The target was a cytosolic protein from Bacillus: MSVLQKIQGFFSTHAETSDRHPVDELKSRYYKATAKQALEAVLDTLEGLDGCTVISVSEERGEVNAEAKKPRKSFVVATVVSVRPFETAVDFNVSTETFLPTDFGSSRGMVSTFYKELDRKLTKAKPNN

The starting binder was a nanobody of 123 residues: QVQLQESGGGLVQAGGSLRLSCTASGRTSSIRKMGWFRQAPGKDREFVAAIRWKSGYTDNAGSVKGRFTISRDNAKNTVYLQMNSLKPEDTAVYYCAAAEGGAFFDDEDADYWGQGTQVTVSS

This is the structural model for those sequences.
Amino acid sequence: MSVLQKIQGFFSTHAETSDRHPVDELKSRYYKATAKQALEAVLDTLEGLDGCTVISVSEERGEVNAEAKKPRKSFVVATVVSVRPFETAVDFNVSTETFLPTDFGSSRGMVSTFYKELDRKLTKAKPNN
Amino acid sequence: QVQLQESGGGLVQAGGSLRLSCTASGRTSSIRKMGWFRQAPGKDREFVAAIRWKSGYTDNAGSVKGRFTISRDNAKNTVYLQMNSLKPEDTAVYYCAAAEGGAFFDDEDADYWGQGTQVTVSS
Repeated sequence: MSVLQKIQGFFSTHAETSDRHPVDELKSRYYKATAKQALEAVLDTLEGLDGCTVISVSEERGEVNAEAKKPRKSFVVATVVSVRPFETAVDFNVSTETFLPTDFGSSRGMVSTFYKELDRKLTKAKPNN
Repeated sequence: QVQLQESGGGLVQAGGSLRLSCTASGRTSSIRKMGWFRQAPGKDREFVAAIRWKSGYTDNAGSVKGRFTISRDNAKNTVYLQMNSLKPEDTAVYYCAAAEGGAFFDDEDADYWGQGTQVTVSS
């Protein structure tokens, strides 16, 4: 994937979180939880979203795949990684299926919604802004 | 607004098997998780197993892992607990529970409880 494609994905139809993401809302979040507890919280969050269907769960990989159909069809991958016995990072990768060159912030908005719900279910291990 | 009805308890020899059933009725569309807890005389109630209604993701307590299997029948609004290789220490009242949400399935997160069914495992 070229640097241009990464930039277009970042600002068009795609939102991916990471530790050093330049946008604060898309920085990885860490919770005072085991990987299993974080996975359960992710599942609860996705199952509570209207129009969202969990497609697969891999406890071994700490990965949840889901499809959201509202407002547009989107694919969600959530990843949980234990970094210490009671500290787990949660990351999201959201891609909106559209013919348009942008989803008007839909994928980024979904990530923000997911983290807002996770913050209500789990205790953050590190401050987020 | 949700009623839970357990069945399938009884007396069984050590090494034997039982299948518990729990059927939900009422406003069941709000349920996200169902599962089982148990309480032996003089002990605290403890988590046994749970299943997420939509995804089918399951969790089992370590003490029953590999011996007990939780499953569901969506058409009947019913969850089952298949208990194999039963031991005398599995003797308890088994409670069905349901939750409308929450990341964890513990006593405080369960919104609805059944009346319980006795399981007795003789040596």

The site was a largely helical surface of the target, where Glu40, Asp44 and Glu47 formed an acidic stripe beside Lys36 and the hydrophobic Leu39 and Leu43. Strand residues Val54 and Val57 and the loop residue Glu59 adjoined it. All structures and binding effects described here were computed, not measured. Numbering runs sequentially along each chain, without an antibody scheme. Each mutant was compared with its parent, the best design up to that point.

The first mutant changed the binder's Phe104 to Thr. This CDR3 ring had rested against the target's Gln37. The mutant was predicted to bind neither better nor worse than the parent and was not kept. Threonine only grazed the target's Glu40, which suggested that the ring's contact had contributed little.

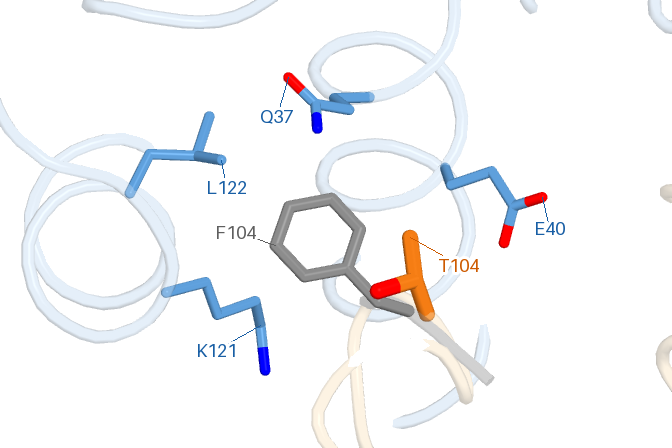
Phe104 to Thr near the target's Gln37, Glu40, Lys121 and Leu122, with the old side chain gray, the new one orange and target residues blue. Throughout, dashed lines are the polar contacts of just the one model drawn; the description keeps to bonds found in a majority of the models.

Gly101 to Ala added a methyl group in CDR3, where the glycine had just brushed the target's Asp44. The modelled complex appeared as stable as that of the parent, which was retained. Alanine made no lasting contact, so the methyl was apparently tolerated but offered nothing.

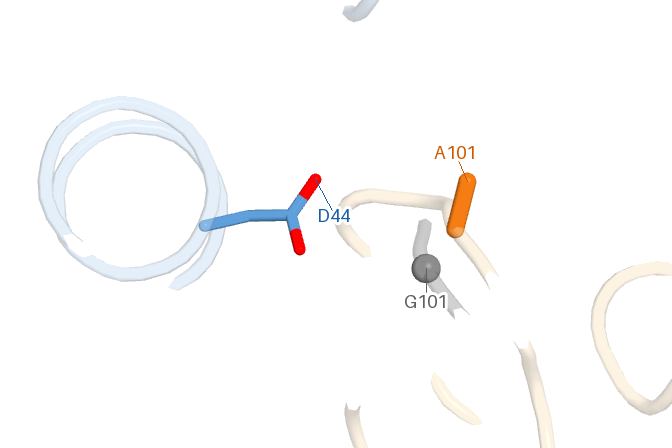
Gly101 to Ala beside the target's Asp44.

Ser55 to Asn and Tyr57 to Ala were combined in CDR2. The serine had hydrogen-bonded to the target's Glu47 through both backbone and side chain, and touched Val54. The tyrosine had lain against the target's Leu39, Glu40, Leu43 and Val57 while hydrogen-bonding to Lys36 and Glu59. The predicted interface became far weaker, and no reliable binding arrangement emerged. Either the lost ring or the bulkier residue at position 55 could have been responsible.

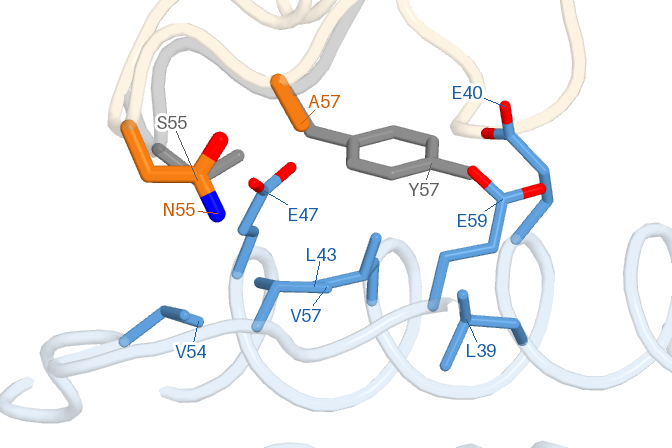
Tyr57 to Ala and Ser55 to Asn, laid onto the parent's pose near the target's Leu39, Leu43, Glu47 and Val54.

Arg32 to Leu removed a CDR1 charge that had formed a salt bridge with the target's Asp44. The arginine also hydrogen-bonded to that residue's backbone, though it lay near the like-charged Lys121. Predicted affinity fell. Leucine scarcely reached Asp44, the binder's Lys33 switched its salt bridge from Glu40 to Asp44, and its Arg52 and Tyr57 lost some packing. A hydrocarbon side chain was probably a poor partner for this acidic spot.

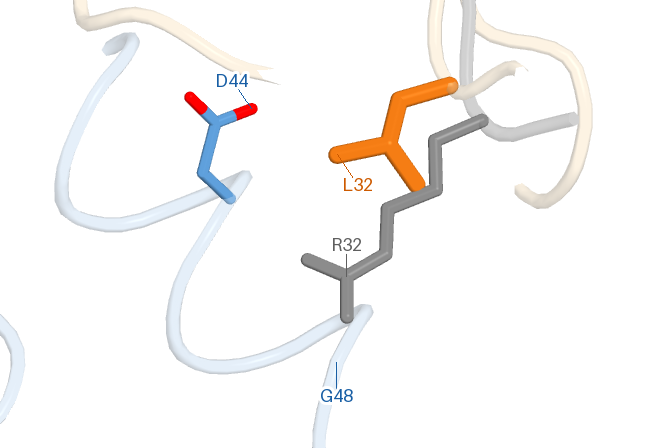
Arg32 to Leu near the target's Asp44 and Gly48.

Tyr57 to Arg was paired with Ala103 to Val. The tyrosine had covered the patch around the target's Leu43, and the CDR3 alanine had sat against Ala41. This mutant looked like a far worse binder in the prediction and could not be placed with confidence. Arginine may have suited the hydrophobic patch poorly, or valine may have crowded Ala41.

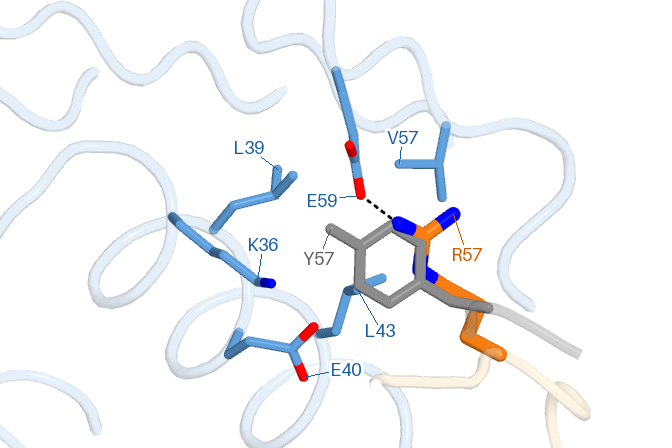
Tyr57 to Arg among the target's Lys36, Leu39, Glu40, Leu43, Val57 and Glu59.

Tyr57 to Asn, made alone, put a small amide in place of the ring that had spanned the target's Leu39, Leu43 and Val57. The computed complex appeared far less stable, with no well-defined pose. This result could be traced to position 57 itself. Asparagine can form hydrogen bonds, but it presumably lacked the reach and broad surface of tyrosine.

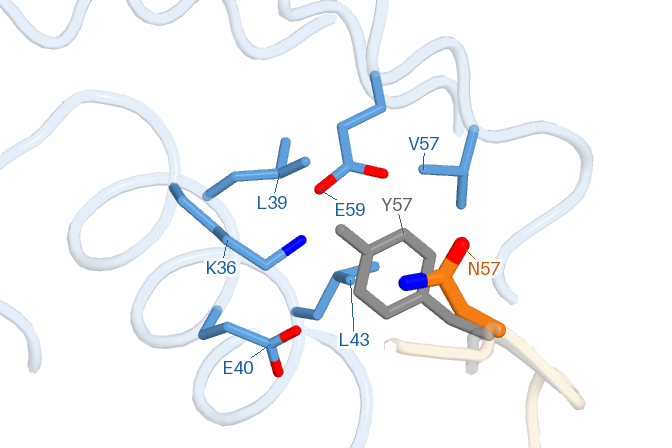
Tyr57 to Asn facing the target's Leu39, Glu40, Leu43 and Val57.

Lys54 to Ile altered a CDR2 residue that had lain along the target's Glu47 and hydrogen-bonded to its backbone. The interface was predicted to become much weaker, and the binder's position was left uncertain. Isoleucine has neither a hydrogen-bonding side chain nor a positive charge, and its branching may also have strained the loop.

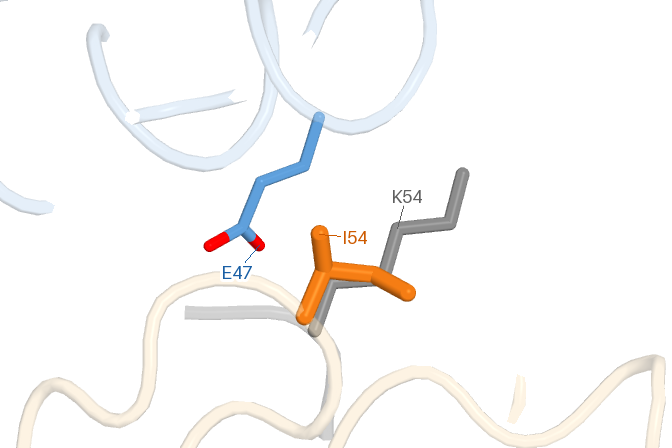
Lys54 to Ile beside the target's Glu47.

Tyr57 to Lys came with Asp59 to Glu. Next to the tyrosine's hydrophobic contacts, the binder's aspartate had formed a salt bridge with the target's Lys36 while lying close to the like-charged Glu40. Predicted affinity fell steeply, and no dependable pose was found. Loss of the ring seemed a sufficient explanation, leaving the effect of the longer acid unknown.

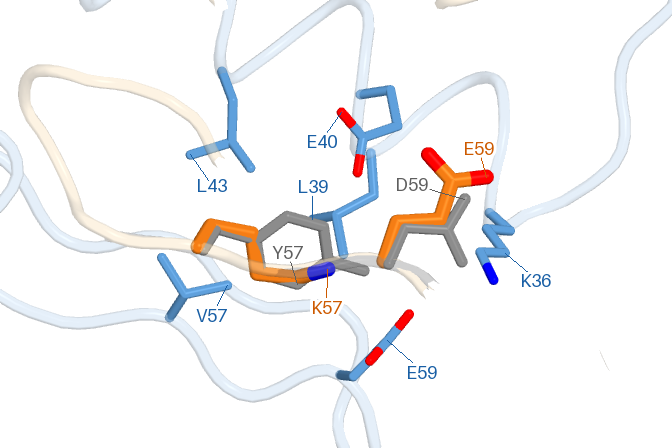
Tyr57 to Lys and Asp59 to Glu near the target's Lys36, Glu40, Leu43 and Glu59.

Arg32 to Lys and Tyr57 to Met kept, respectively, the charge facing the target's Asp44 and a hydrophobic group facing Leu43. The mutant looked like a much poorer binder in the model and had no convincing placement. Flexible methionine may have been no substitute for a flat ring with a hydroxyl, although the lysine could have shared the blame.

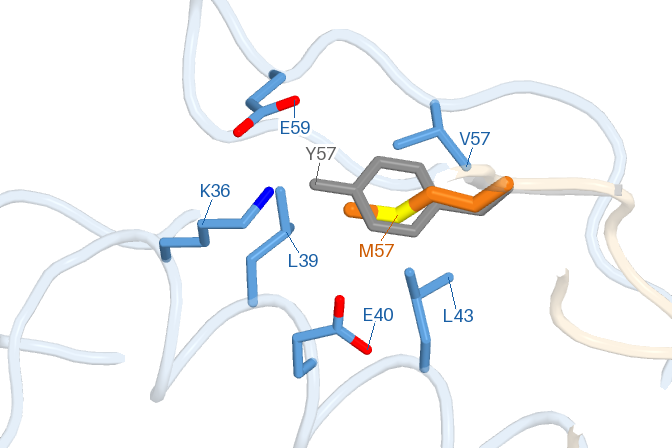
Tyr57 to Met among the target's Lys36, Leu39, Leu43, Val57 and Glu59.

Lys33 to His and Asp59 to Trp replaced the binder's salt-bridge partners for the target's Glu40 and Lys36, respectively. The predicted complex appeared far less stable, and its geometry was unresolved. Histidine is mostly neutral and tryptophan is bulky, so both lost charge pairing and crowding were plausible causes.

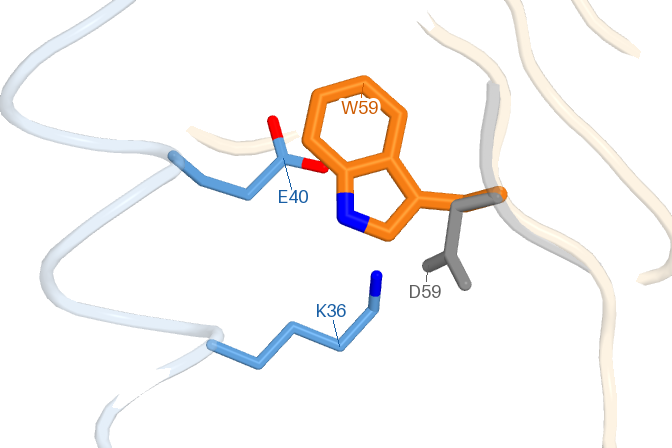
Asp59 to Trp, laid onto the parent's pose beside the target's Lys36 and Glu40.

Ser55 to Asn was then made alone, at the residue that had held the target's Glu47 and touched Val54. The modelled interface became far weaker, with no trustworthy pose. This replacement was thus damaging even with Tyr57 intact. The small hydroxyl probably fitted a tight space where an amide could not reproduce its hydrogen bonding.

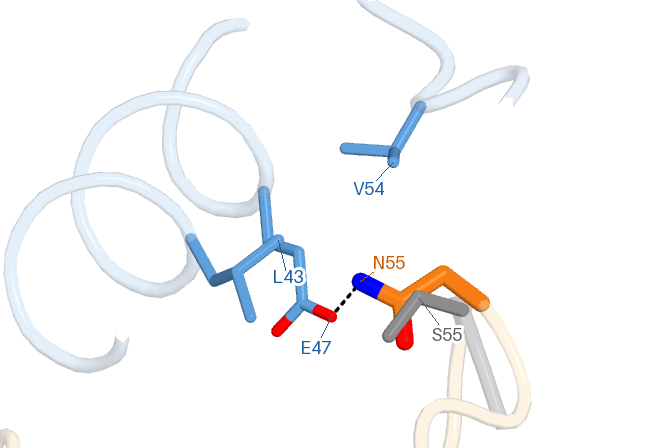
Ser55 to Asn near the target's Leu43, Glu47 and Val54.

Asp59 to Tyr exchanged the acid paired with the target's Lys36 for a neutral ring, also removing a like charge near Glu40. Predicted affinity fell. The new tyrosine leaned on Glu40 and hydrogen-bonded to it, but the salt bridge was gone, and the binder's Tyr57 lost its hydrogen bond to Lys36 and its packing on Glu40. The new contacts apparently did not repay these losses.

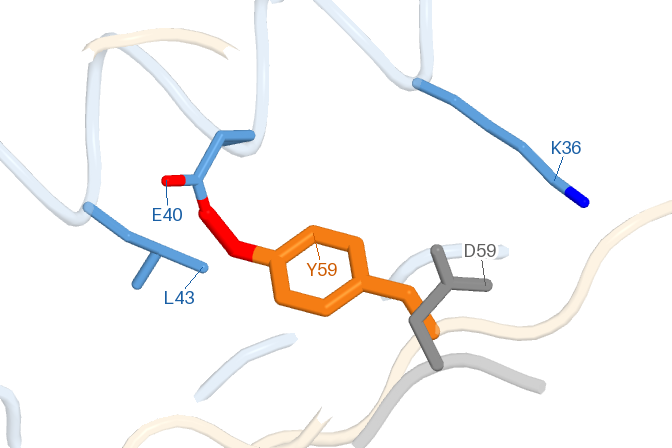
Asp59 to Tyr near the target's Lys36, Glu40 and Leu43.

Trp53 to Leu in CDR2 was combined with Ala110 to Phe in CDR3. Neither original residue had touched the target consistently. The mutant was predicted to be a better binder and became the new parent. The new side chains also made no steady contact, but the interface shifted. The binder's Tyr57 now hydrogen-bonded to Glu40 instead of Lys36, Ala103 met Asp44, and Phe104 met Glu40, while Lys33 and Arg52 lost their salt bridges to Glu40. An indirect effect on loop shape was possible, but neither replacement could be credited separately.

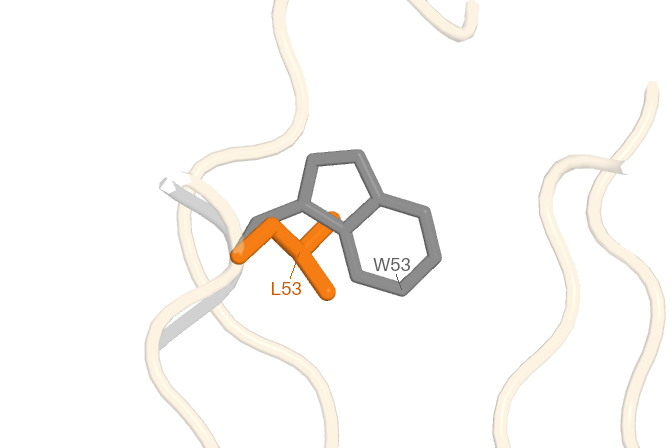
Trp53 to Leu, with no target residue close enough to be drawn.

Arg52 to Lys and Tyr57 to Asn were made on this new parent. The CDR2 arginine had formed salt bridges with the target's Asp44 and Glu47 and lain against Leu43, while the tyrosine had touched Glu40 and Leu43. The computed complex appeared much less stable, and no confident arrangement was obtained. Asparagine at position 57 had been very costly by itself earlier, so the result said little about lysine at position 52.

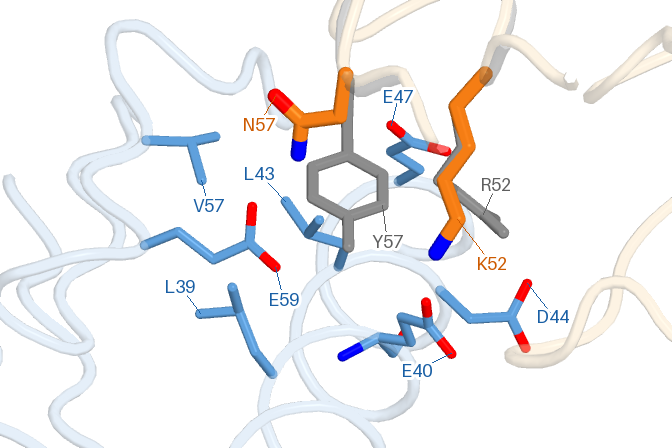
Tyr57 to Asn and Arg52 to Lys, laid onto the parent's pose near the target's Glu40, Leu43, Asp44 and Glu47.

Asp109 to Glu lengthened an acidic CDR3 side chain that had made no persistent contact with the target. The predicted interface became stronger, and the replacement was kept. Glutamate did not engage the target either, and the binder's Arg32 lost its salt bridge and hydrogen bond to Asp44. The contacts did not explain the gain.

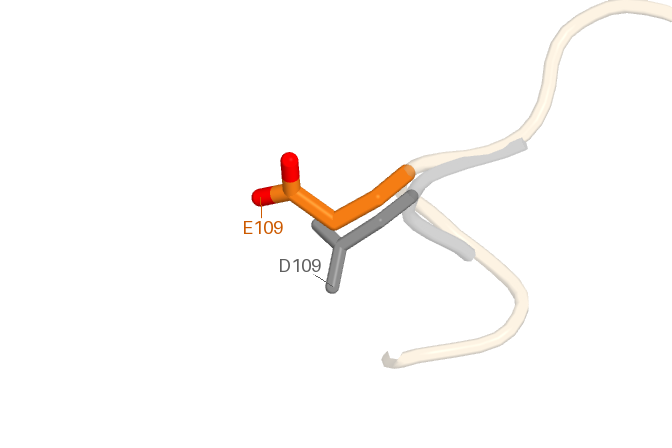
Asp109 to Glu, with no target residue close enough to be drawn.

The best design carried Trp53 to Leu, Asp109 to Glu and Ala110 to Phe. It had a confidently modelled interface and was predicted to bind far better than the starting nanobody: QVQLQESGGGLVQAGGSLRLSCTASGRTSSIRKMGWFRQAPGKDREFVAAIRLKSGYTDNAGSVKGRFTISRDNAKNTVYLQMNSLKPEDTAVYYCAAAEGGAFFDDEEFDYWGQGTQVTVSS

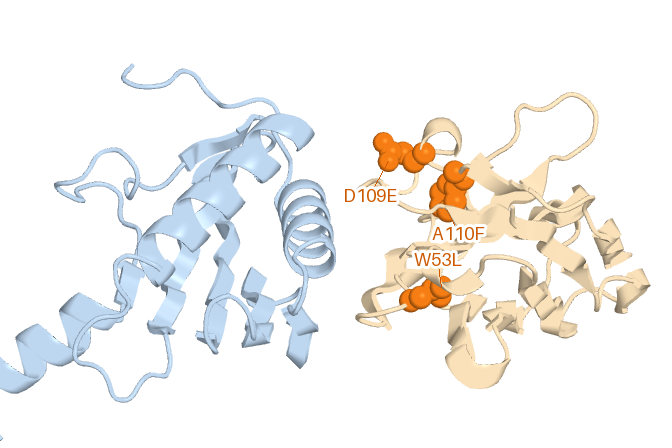
The final complex, with the target pale blue, the binder pale orange and the side chains that differ from the start as orange spheres.

The predictions favored a binder whose CDR2 carried the interface. That meant tyrosine at position 57 against the target's Glu40 and Leu43, a small serine at 55 and lysine at 54 to hold Glu47, and aspartate at 59 to pair with Lys36. Arg52 bridged the target's Asp44 and Glu47, although it was never tested alone. Arginine was preferred over leucine at 32 in the starting design, even though its contacts later disappeared. The binder's positions 101 and 104 tolerated the changes tried.

The replacements to avoid were those that removed the Tyr57 ring, enlarged Ser55, or traded Lys54 or Asp59 for uncharged bulk. The predicted gains came from leaving these residues intact and changing loop positions that did not steadily touch the target.